# Tuning a nanobody against a tetratricopeptide repeat protein

The starting design is a 114-residue nanobody, set against a largely helical site on a tetratricopeptide repeat protein from Alteromonadaceae. All structures and changes in binding described here are computed, and none has been measured.

Target: MGTWQGLMVKGNECFSAKLWSDAEYYYDQAIDILDGMLHQNPKSIEAIQGWICGYHNLSTLFQKTGEIARAQKCLLIPHQSMMHMAQREDIDDDQQLIAIQATKLTLTPLLEFAQTYPTCEGCVDMLMDQYRAAYQDNRTFH

Starting nanobody: QVQLVESGGGLVQAGGSLRLSCAASGSTFGTFYMGWYRQAPGKQRELVAAISRLDKIKYADSVKGRFTLSRDNAKNTVYLQMNSLKPEDTAVYYCNVYGFVEYWGQGTQVTVSS

Predicted complex (target, then binder):
Amino acid sequence: MGTWQGLMVKGNECFSAKLWSDAEYYYDQAIDILDGMLHQNPKSIEAIQGWICGYHNLSTLFQKTGEIARAQKCLLIPHQSMMHMAQREDIDDDQQLIAIQATKLTLTPLLEFAQTYPTCEGCVDMLMDQYRAAYQDNRTFH
Amino acid sequence: QVQLVESGGGLVQAGGSLRLSCAASGSTFGTFYMGWYRQAPGKQRELVAAISRLDKIKYADSVKGRFTLSRDNAKNTVYLQMNSLKPEDTAVYYCNVYGFVEYWGQGTQVTVSS
Repeated sequence: MGTWQGLMVKGNECFSAKLWSDAEYYYDQAIDILDGMLHQNPKSIEAIQGWICGYHNLSTLFQKTGEIARAQKCLLIPHQSMMHMAQREDIDDDQQLIAIQATKLTLTPLLEFAQTYPTCEGCVDMLMDQYRAAYQDNRTFH
Repeated sequence: QVQLVESGGGLVQAGGSLRLSCAASGSTFGTFYMGWYRQAPGKQRELVAAISRLDKIKYADSVKGRFTLSRDNAKNTVYLQMNSLKPEDTAVYYCNVYGFVEYWGQGTQVTVSS
């Protein structure tokens, strides 16, 4: 399995078998492929979803191994990346809209994480403000 | 927008050392996938060293053991320590941020005299 989908499946199999180092390796390799795909086509919704999934799988793995700071970083990377893309003025409207929609996917796990591991004064409020901004004018998107 | 500023290039004798730095500004992002590329006159730009968003580092075979890449996340800065420099290392060195959108620095000249 040389595809990112096949590597993700191998990672999930290793995760289910509690082979944490092997699971991390396969998730990392899948993310590397997806990084390259998204460099070539940053509008690929499938690749964005796979890329976010890879980081979220790593976060779950690190929570299982007690590596909470690493787990948080894996949730922050896709969220901050999508927020950065959503704020750029030098990309087309389709790419910007895709990034905005992706922040809805990346924000929810961060809120759940912050409630489970409250390590930052004000972080929940900040994330809630981002959430409201991401959904602020739902009617104008139709 | 992200701006990349390289520094630390110059002229050095073979066997000497230089330390390049690249500061990323204009963003509140966390860790970037960052690297150094180089381009000698008449040659294609090639990867020298890169660090992933999760701090995994890779080097070109030609620089392994001589160059060390490091990152200071608080300063959004990467450093390339170049030891045992050879005339073949002479090139313009470019800092790069890689991902959905790619950013390049202006480049810094490294010249290694024999």

Numbering is sequential along each chain, with no antibody scheme. All three binding loops make contact. In CDR1, Phe29 rests on target Gln80 and His84. In CDR2, Arg53, Asp55 and Lys56 form salt bridges, while Leu54 lies against target Tyr55 and Ile77. In CDR3, Tyr98 meets target His39, and Phe100 occupies a hydrophobic patch. Each variant is compared with the baseline, the best design so far.

## Variant 1

With glycine 99 to aspartate and phenylalanine 100 to leucine, predicted binding ties with the baseline. Asp99 trades glycine's backbone hydrogen bond to target His39 for a hydrogen bond to target Ser81. The smaller Leu100 keeps target Leu38, Trp51 and Met85 but loses Pro42 and Met82. Binder Tyr98 gains hydrogen bonds to the target backbone, so gains may offset losses. The baseline stays.

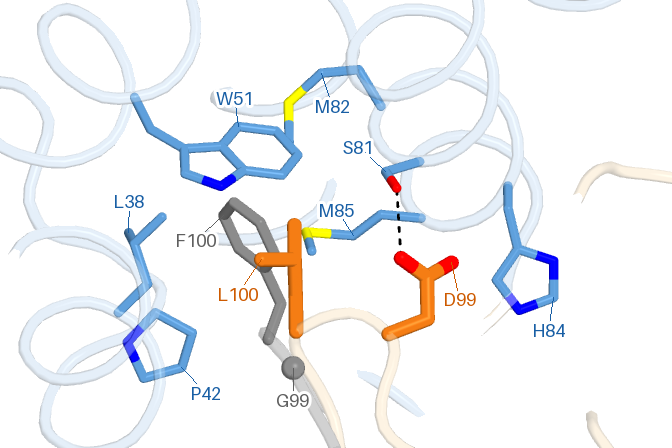
Positions 99 and 100 near target Leu38, Trp51 and Ser81, with old side chains gray, new ones orange and target residues blue. Here and below, any dashes link polar atoms that lie close in one sampled model; some don't hold up in repeat predictions, and the text doesn't count them.

## Variant 2

Swap tyrosine 98 to valine and the nanobody becomes a far weaker predicted binder. The CDR3 tyrosine lies against target His39, which a short, branched valine may not reach. No reliable pose emerges to check this, and Tyr98 stays.

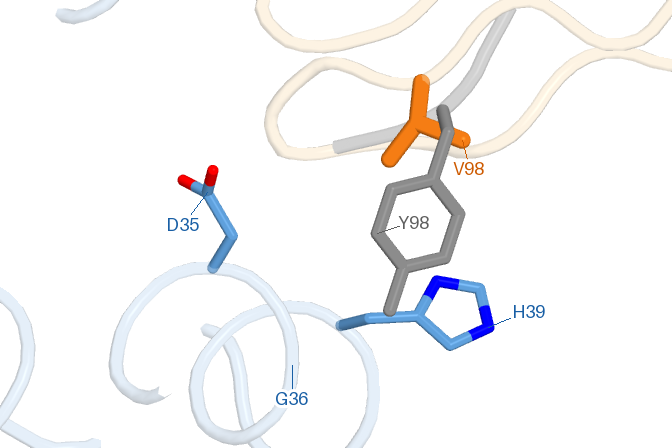
Tyrosine 98 to valine, beside target Asp35, Gly36 and His39.

## Variant 3

With threonine 31 to isoleucine and valine 101 to glycine, predicted binding improves. In CDR1, Thr31 only grazes target Lys73, whereas the larger, nonpolar Ile31 nestles against target Gln80, Ser81 and His84. Gly101 gives up most of valine's contact with target Arg88, and binder Tyr33 gains a hydrogen bond to target Asp35. Neither mutation can be credited alone; both enter the baseline.

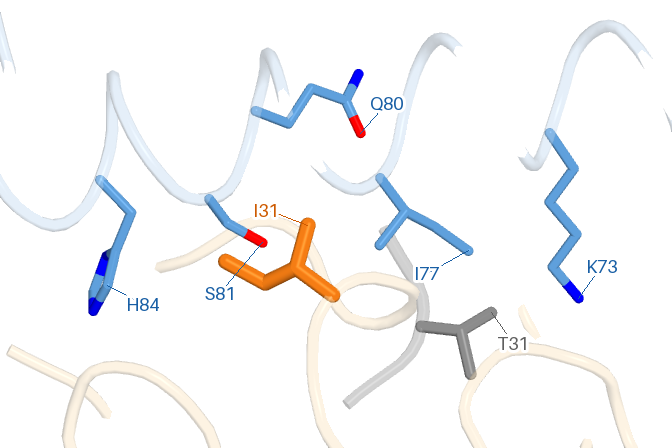
Threonine 31 to isoleucine, near target Gln80, Ser81 and His84.

## Variant 4

Should tyrosine 98 to arginine and phenylalanine 100 to tryptophan be adopted, the target is expected to be held far more weakly. One puts a charge where a ring meets target His39; the other enlarges the ring beside target Trp51, Met82 and Met85. Without a dependable pose, the cause remains open. Both are dropped.

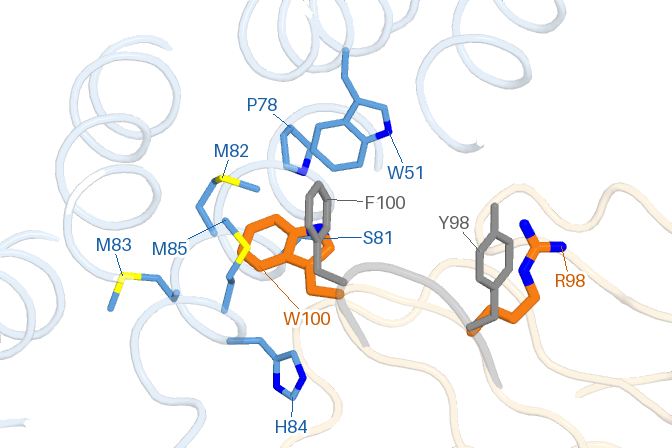
Arg98 and Trp100 overlaid on the earlier pose, with target Trp51, Met82 and Met85.

## Variant 5

For leucine 54 to isoleucine, the predicted advantage goes to the baseline by a wide margin. Leu54 fits against target Lys73, Cys74 and Ile77, but Ile54 only skims the surface, and binder Tyr33 and Arg53 lose hydrogen bonds. The side chains are isomers, so branching nearer the backbone probably spoils the fit. Leucine stays.

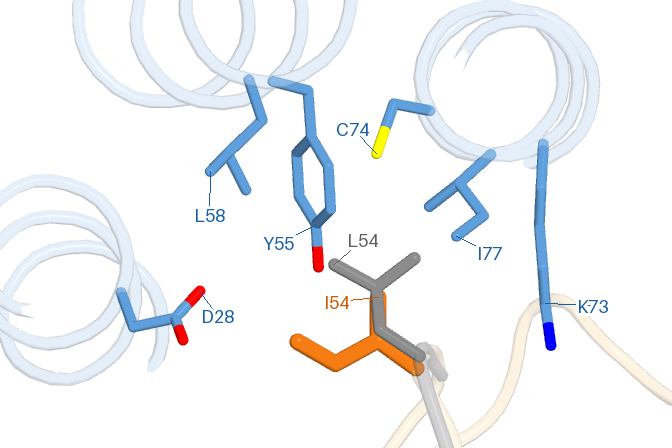
Leucine 54 to isoleucine, with target Tyr55, Lys73, Cys74 and Ile77.

## Variant 6

Change threonine 28 to serine and the nanobody is predicted to bind much like the baseline. Either CDR1 residue merely brushes target Gln80, so the missing methyl group probably has little to do. Threonine is retained.

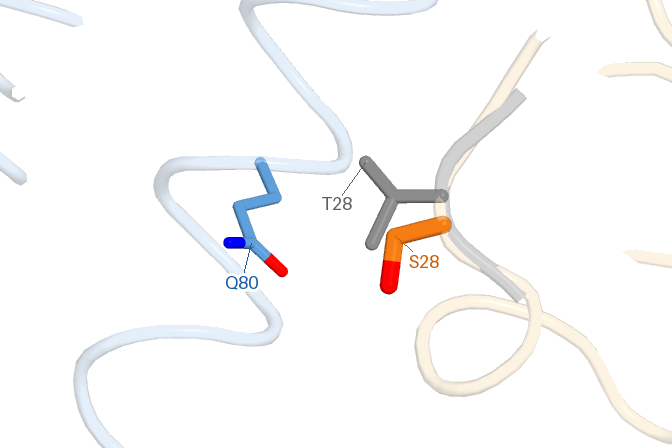
Threonine 28 to serine, beside target Gln80.

## Variant 7

With phenylalanine 32 to serine, predicted binding worsens sharply. The CDR1 ring leans on target His84, while serine instead hydrogen-bonds to target Asp35. Binder Ile31 loses packing and Tyr33 loses its own bond to Asp35. New polar contacts apparently cannot replace the ring's bulk, and Phe32 stays.

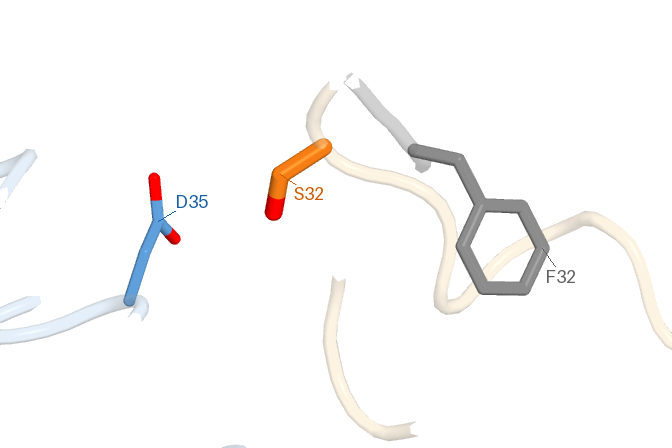
Phenylalanine 32 to serine near target Asp35, with the old binder overlaid on the new pose.

## Variant 8

Should serine 27 to threonine and glutamate 102 to tyrosine be adopted, the modelled hold on the target is far weaker. In the baseline, Ser27 hydrogen-bonds to target His84 and Glu102 scarcely meets target His39. The variant cannot be placed with confidence, so contacts offer no explanation. Neither mutation is kept.

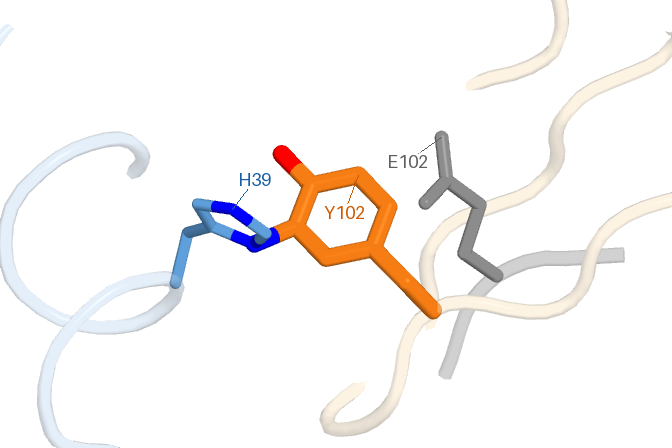
Glutamate 102 to tyrosine, beside target His39.

## Variant 9

With leucine 54 to arginine and glutamate 102 to threonine, the predicted advantage goes to the variant. Arg54 exchanges leucine's contacts for salt bridges with target Asp28, Asp32 and Asp35. It also lies against target Ile31 and Tyr55, hydrogen-bonding to the latter. A long, positive side chain suits this acidic helix face, while position 102 remains peripheral.

The pose shifts, too: binder Ile31 and Phe32 leave target His84, and binder Phe29 settles there. Both mutations join the baseline.

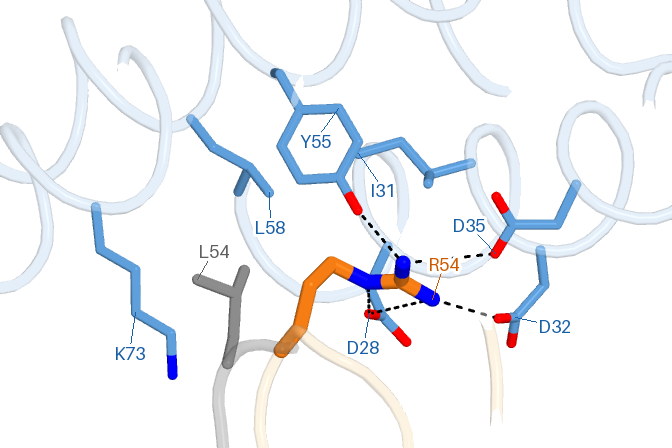
Leucine 54 to arginine, with target Asp28, Asp32, Asp35 and Tyr55.

## Variant 10

Swap phenylalanine 32 to methionine and arginine 54 to tyrosine, and the result is a far weaker predicted binder. This removes a ring now resting on target Asp35, Leu38 and His39, along with the charge facing the aspartates. Either loss could matter, and no trustworthy pose separates them. The baseline stands.

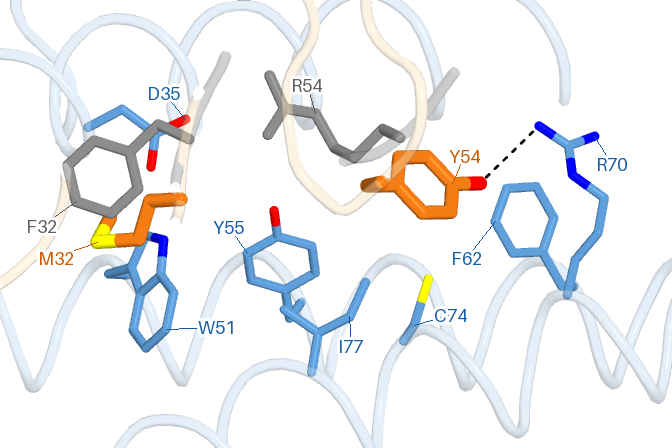
Met32 and Tyr54 replacing phenylalanine and arginine, with target Asp35, Trp51 and Tyr55.

## Variant 11

With threonine 102 to glutamate, predicted binding improves. Both residues hardly touch target His39, so contacts do not explain the gain. Glutamate returns to the baseline, and this reversal points to Arg54 as the source of the improvement in variant 9.

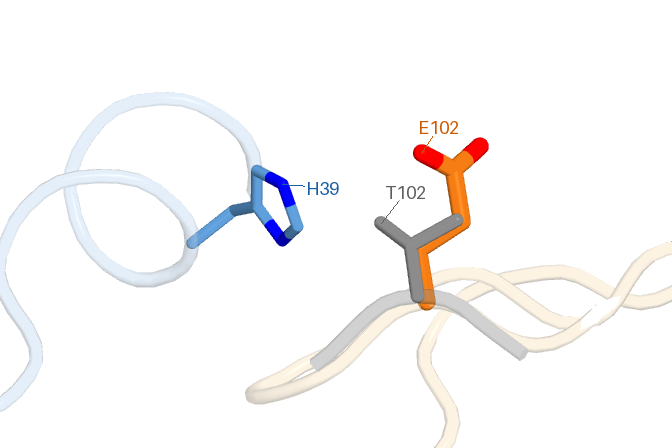
Threonine 102 to glutamate, beside target His39.

## Variant 12

Should glycine 99 to serine be adopted, the target is predicted to be held far more weakly. Gly99 hydrogen-bonds to target His39 through its backbone, and the variant has no reliable pose. Simple crowding is an incomplete explanation, since aspartate was tolerated alongside Leu100 in an earlier background. Glycine stays.

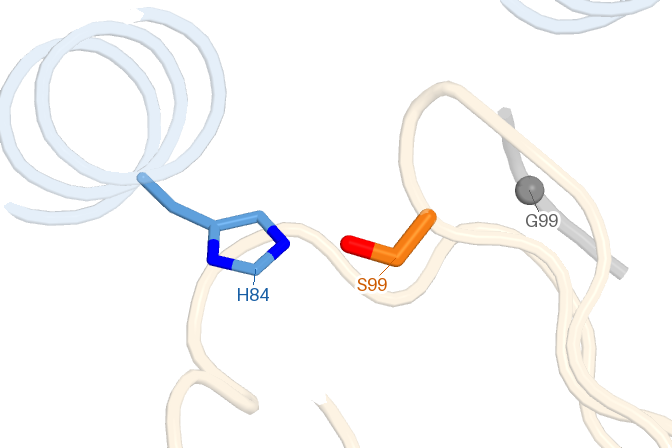
Glycine 99 to serine, with target His84.

## Variant 13

For tyrosine 98 to asparagine with phenylalanine 100 to leucine, the prediction strongly favors the baseline. The rings facing target His39 and the hydrophobic patch both disappear, and the pose becomes uncertain. Leu100 was tolerated in variant 1 and every Tyr98 replacement has fared poorly, so Asn98 is the likelier cause, though it is not isolated. Both are discarded.

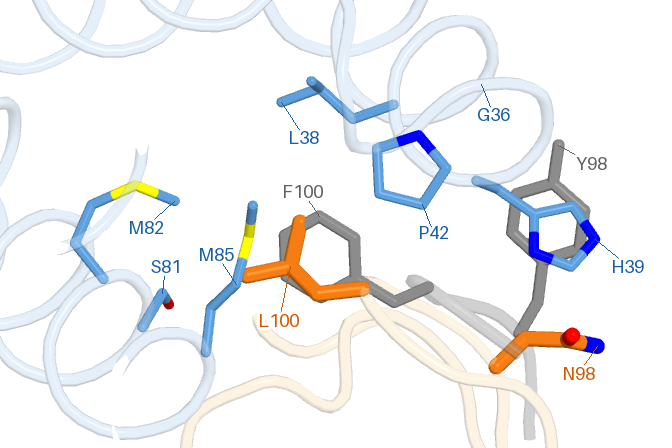
Asn98 and Leu100 replacing the aromatic residues, near target Leu38, His39 and Met85.

## Variant 14

Change arginine 53 to glutamine and the nanobody becomes a stronger predicted binder. Gln53 keeps the backbone hydrogen bond to target Lys73 but gives up packing on target Ile77. Binder Phe32 gains contact with target His39 and Trp51, and binder Lys58 forms a salt bridge with target Asp32. Shedding a positive charge near the target's lysine may help the loops settle. Gln53 enters the baseline.

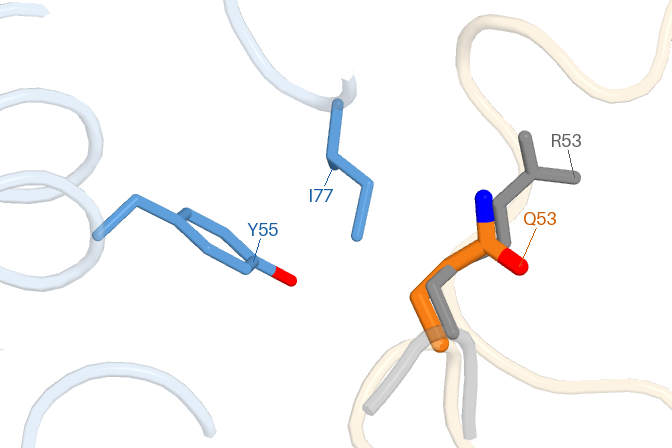
Arginine 53 to glutamine, near target Tyr55 and Ile77.

## Variant 15

With phenylalanine 32 to isoleucine and glutamine 53 to isoleucine, predicted binding worsens greatly. Ile32 loses target His39, and Ile53 trades the backbone bond to target Lys73 for packing on target Ile77. Salt bridges from binder Asp55 to target Lys73 and binder Lys56 to target Glu24 also vanish. New contacts elsewhere apparently fail to compensate. The effects cannot be separated, and neither mutation is kept.

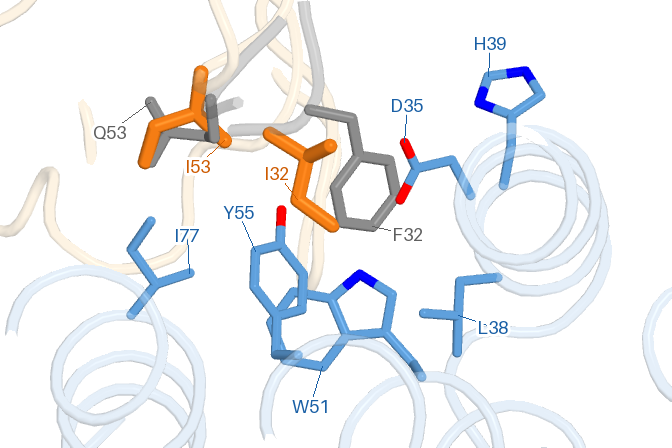
Phenylalanine 32 and glutamine 53 to isoleucine, with target His39, Trp51 and Ile77.

## Variant 16

Should arginine 54 to methionine be adopted, the target is expected to be held more weakly. Met54 lies against target Tyr55, Lys73, Cys74 and Ile77, much as leucine did, but cannot form salt bridges with the aspartates. Charge pairing seems worth more here than packing alone. Arginine stays.

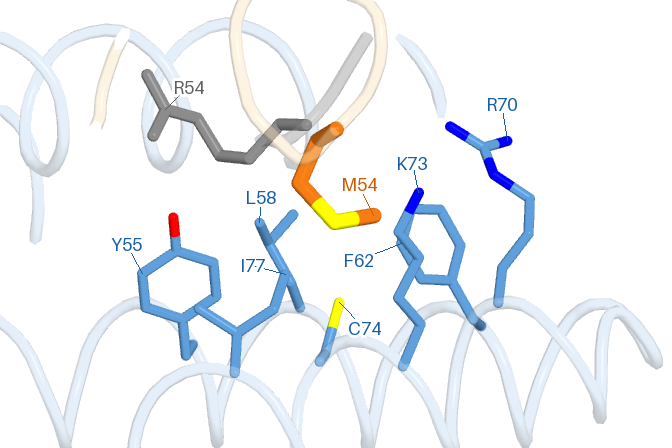
Arginine 54 to methionine, with target Tyr55, Lys73, Cys74 and Ile77.

## The resulting design

Variant 14 is the best overall, with a confidently modelled interface and predicted binding far better than the start. It carries threonine 31 to isoleucine, arginine 53 to glutamine, leucine 54 to arginine and valine 101 to glycine.

Final nanobody: QVQLVESGGGLVQAGGSLRLSCAASGSTFGIFYMGWYRQAPGKQRELVAAISQRDKIKYADSVKGRFTLSRDNAKNTVYLQMNSLKPEDTAVYYCNVYGFGEYWGQGTQVTVSS

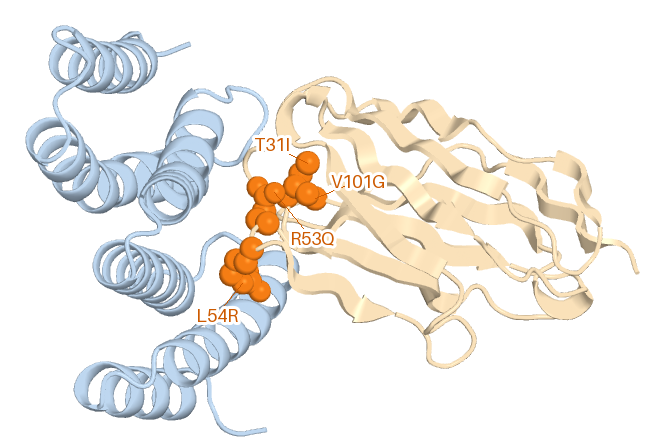
The final complex, with the target pale blue, the binder pale orange and side chains that differ from the start as orange spheres.

## What this target wants

The predictions favor a long, positive side chain at binder position 54, where arginine engages target Asp28, Asp32 and Asp35. Binder Lys56 and Lys58 add salt bridges to the same acidic helix, while binder Asp55 pairs with target Lys73. At position 53, neutral glutamine is preferred to arginine.

They also favor aromatic packing: binder Phe32 against target Leu38, His39 and Trp51, Tyr98 against target His39, and Phe100 in the patch around target Met82 and Met85, although leucine there was tolerated in one pairing. Binder Phe29 covers target Gln80 and His84 but is never varied.

The computed results argue against losing the rings at 32 and 98, placing isoleucine or methionine at 54, or putting serine at 99. Position 28 accepts serine or threonine, while 102 prefers glutamate to threonine despite its minimal contact.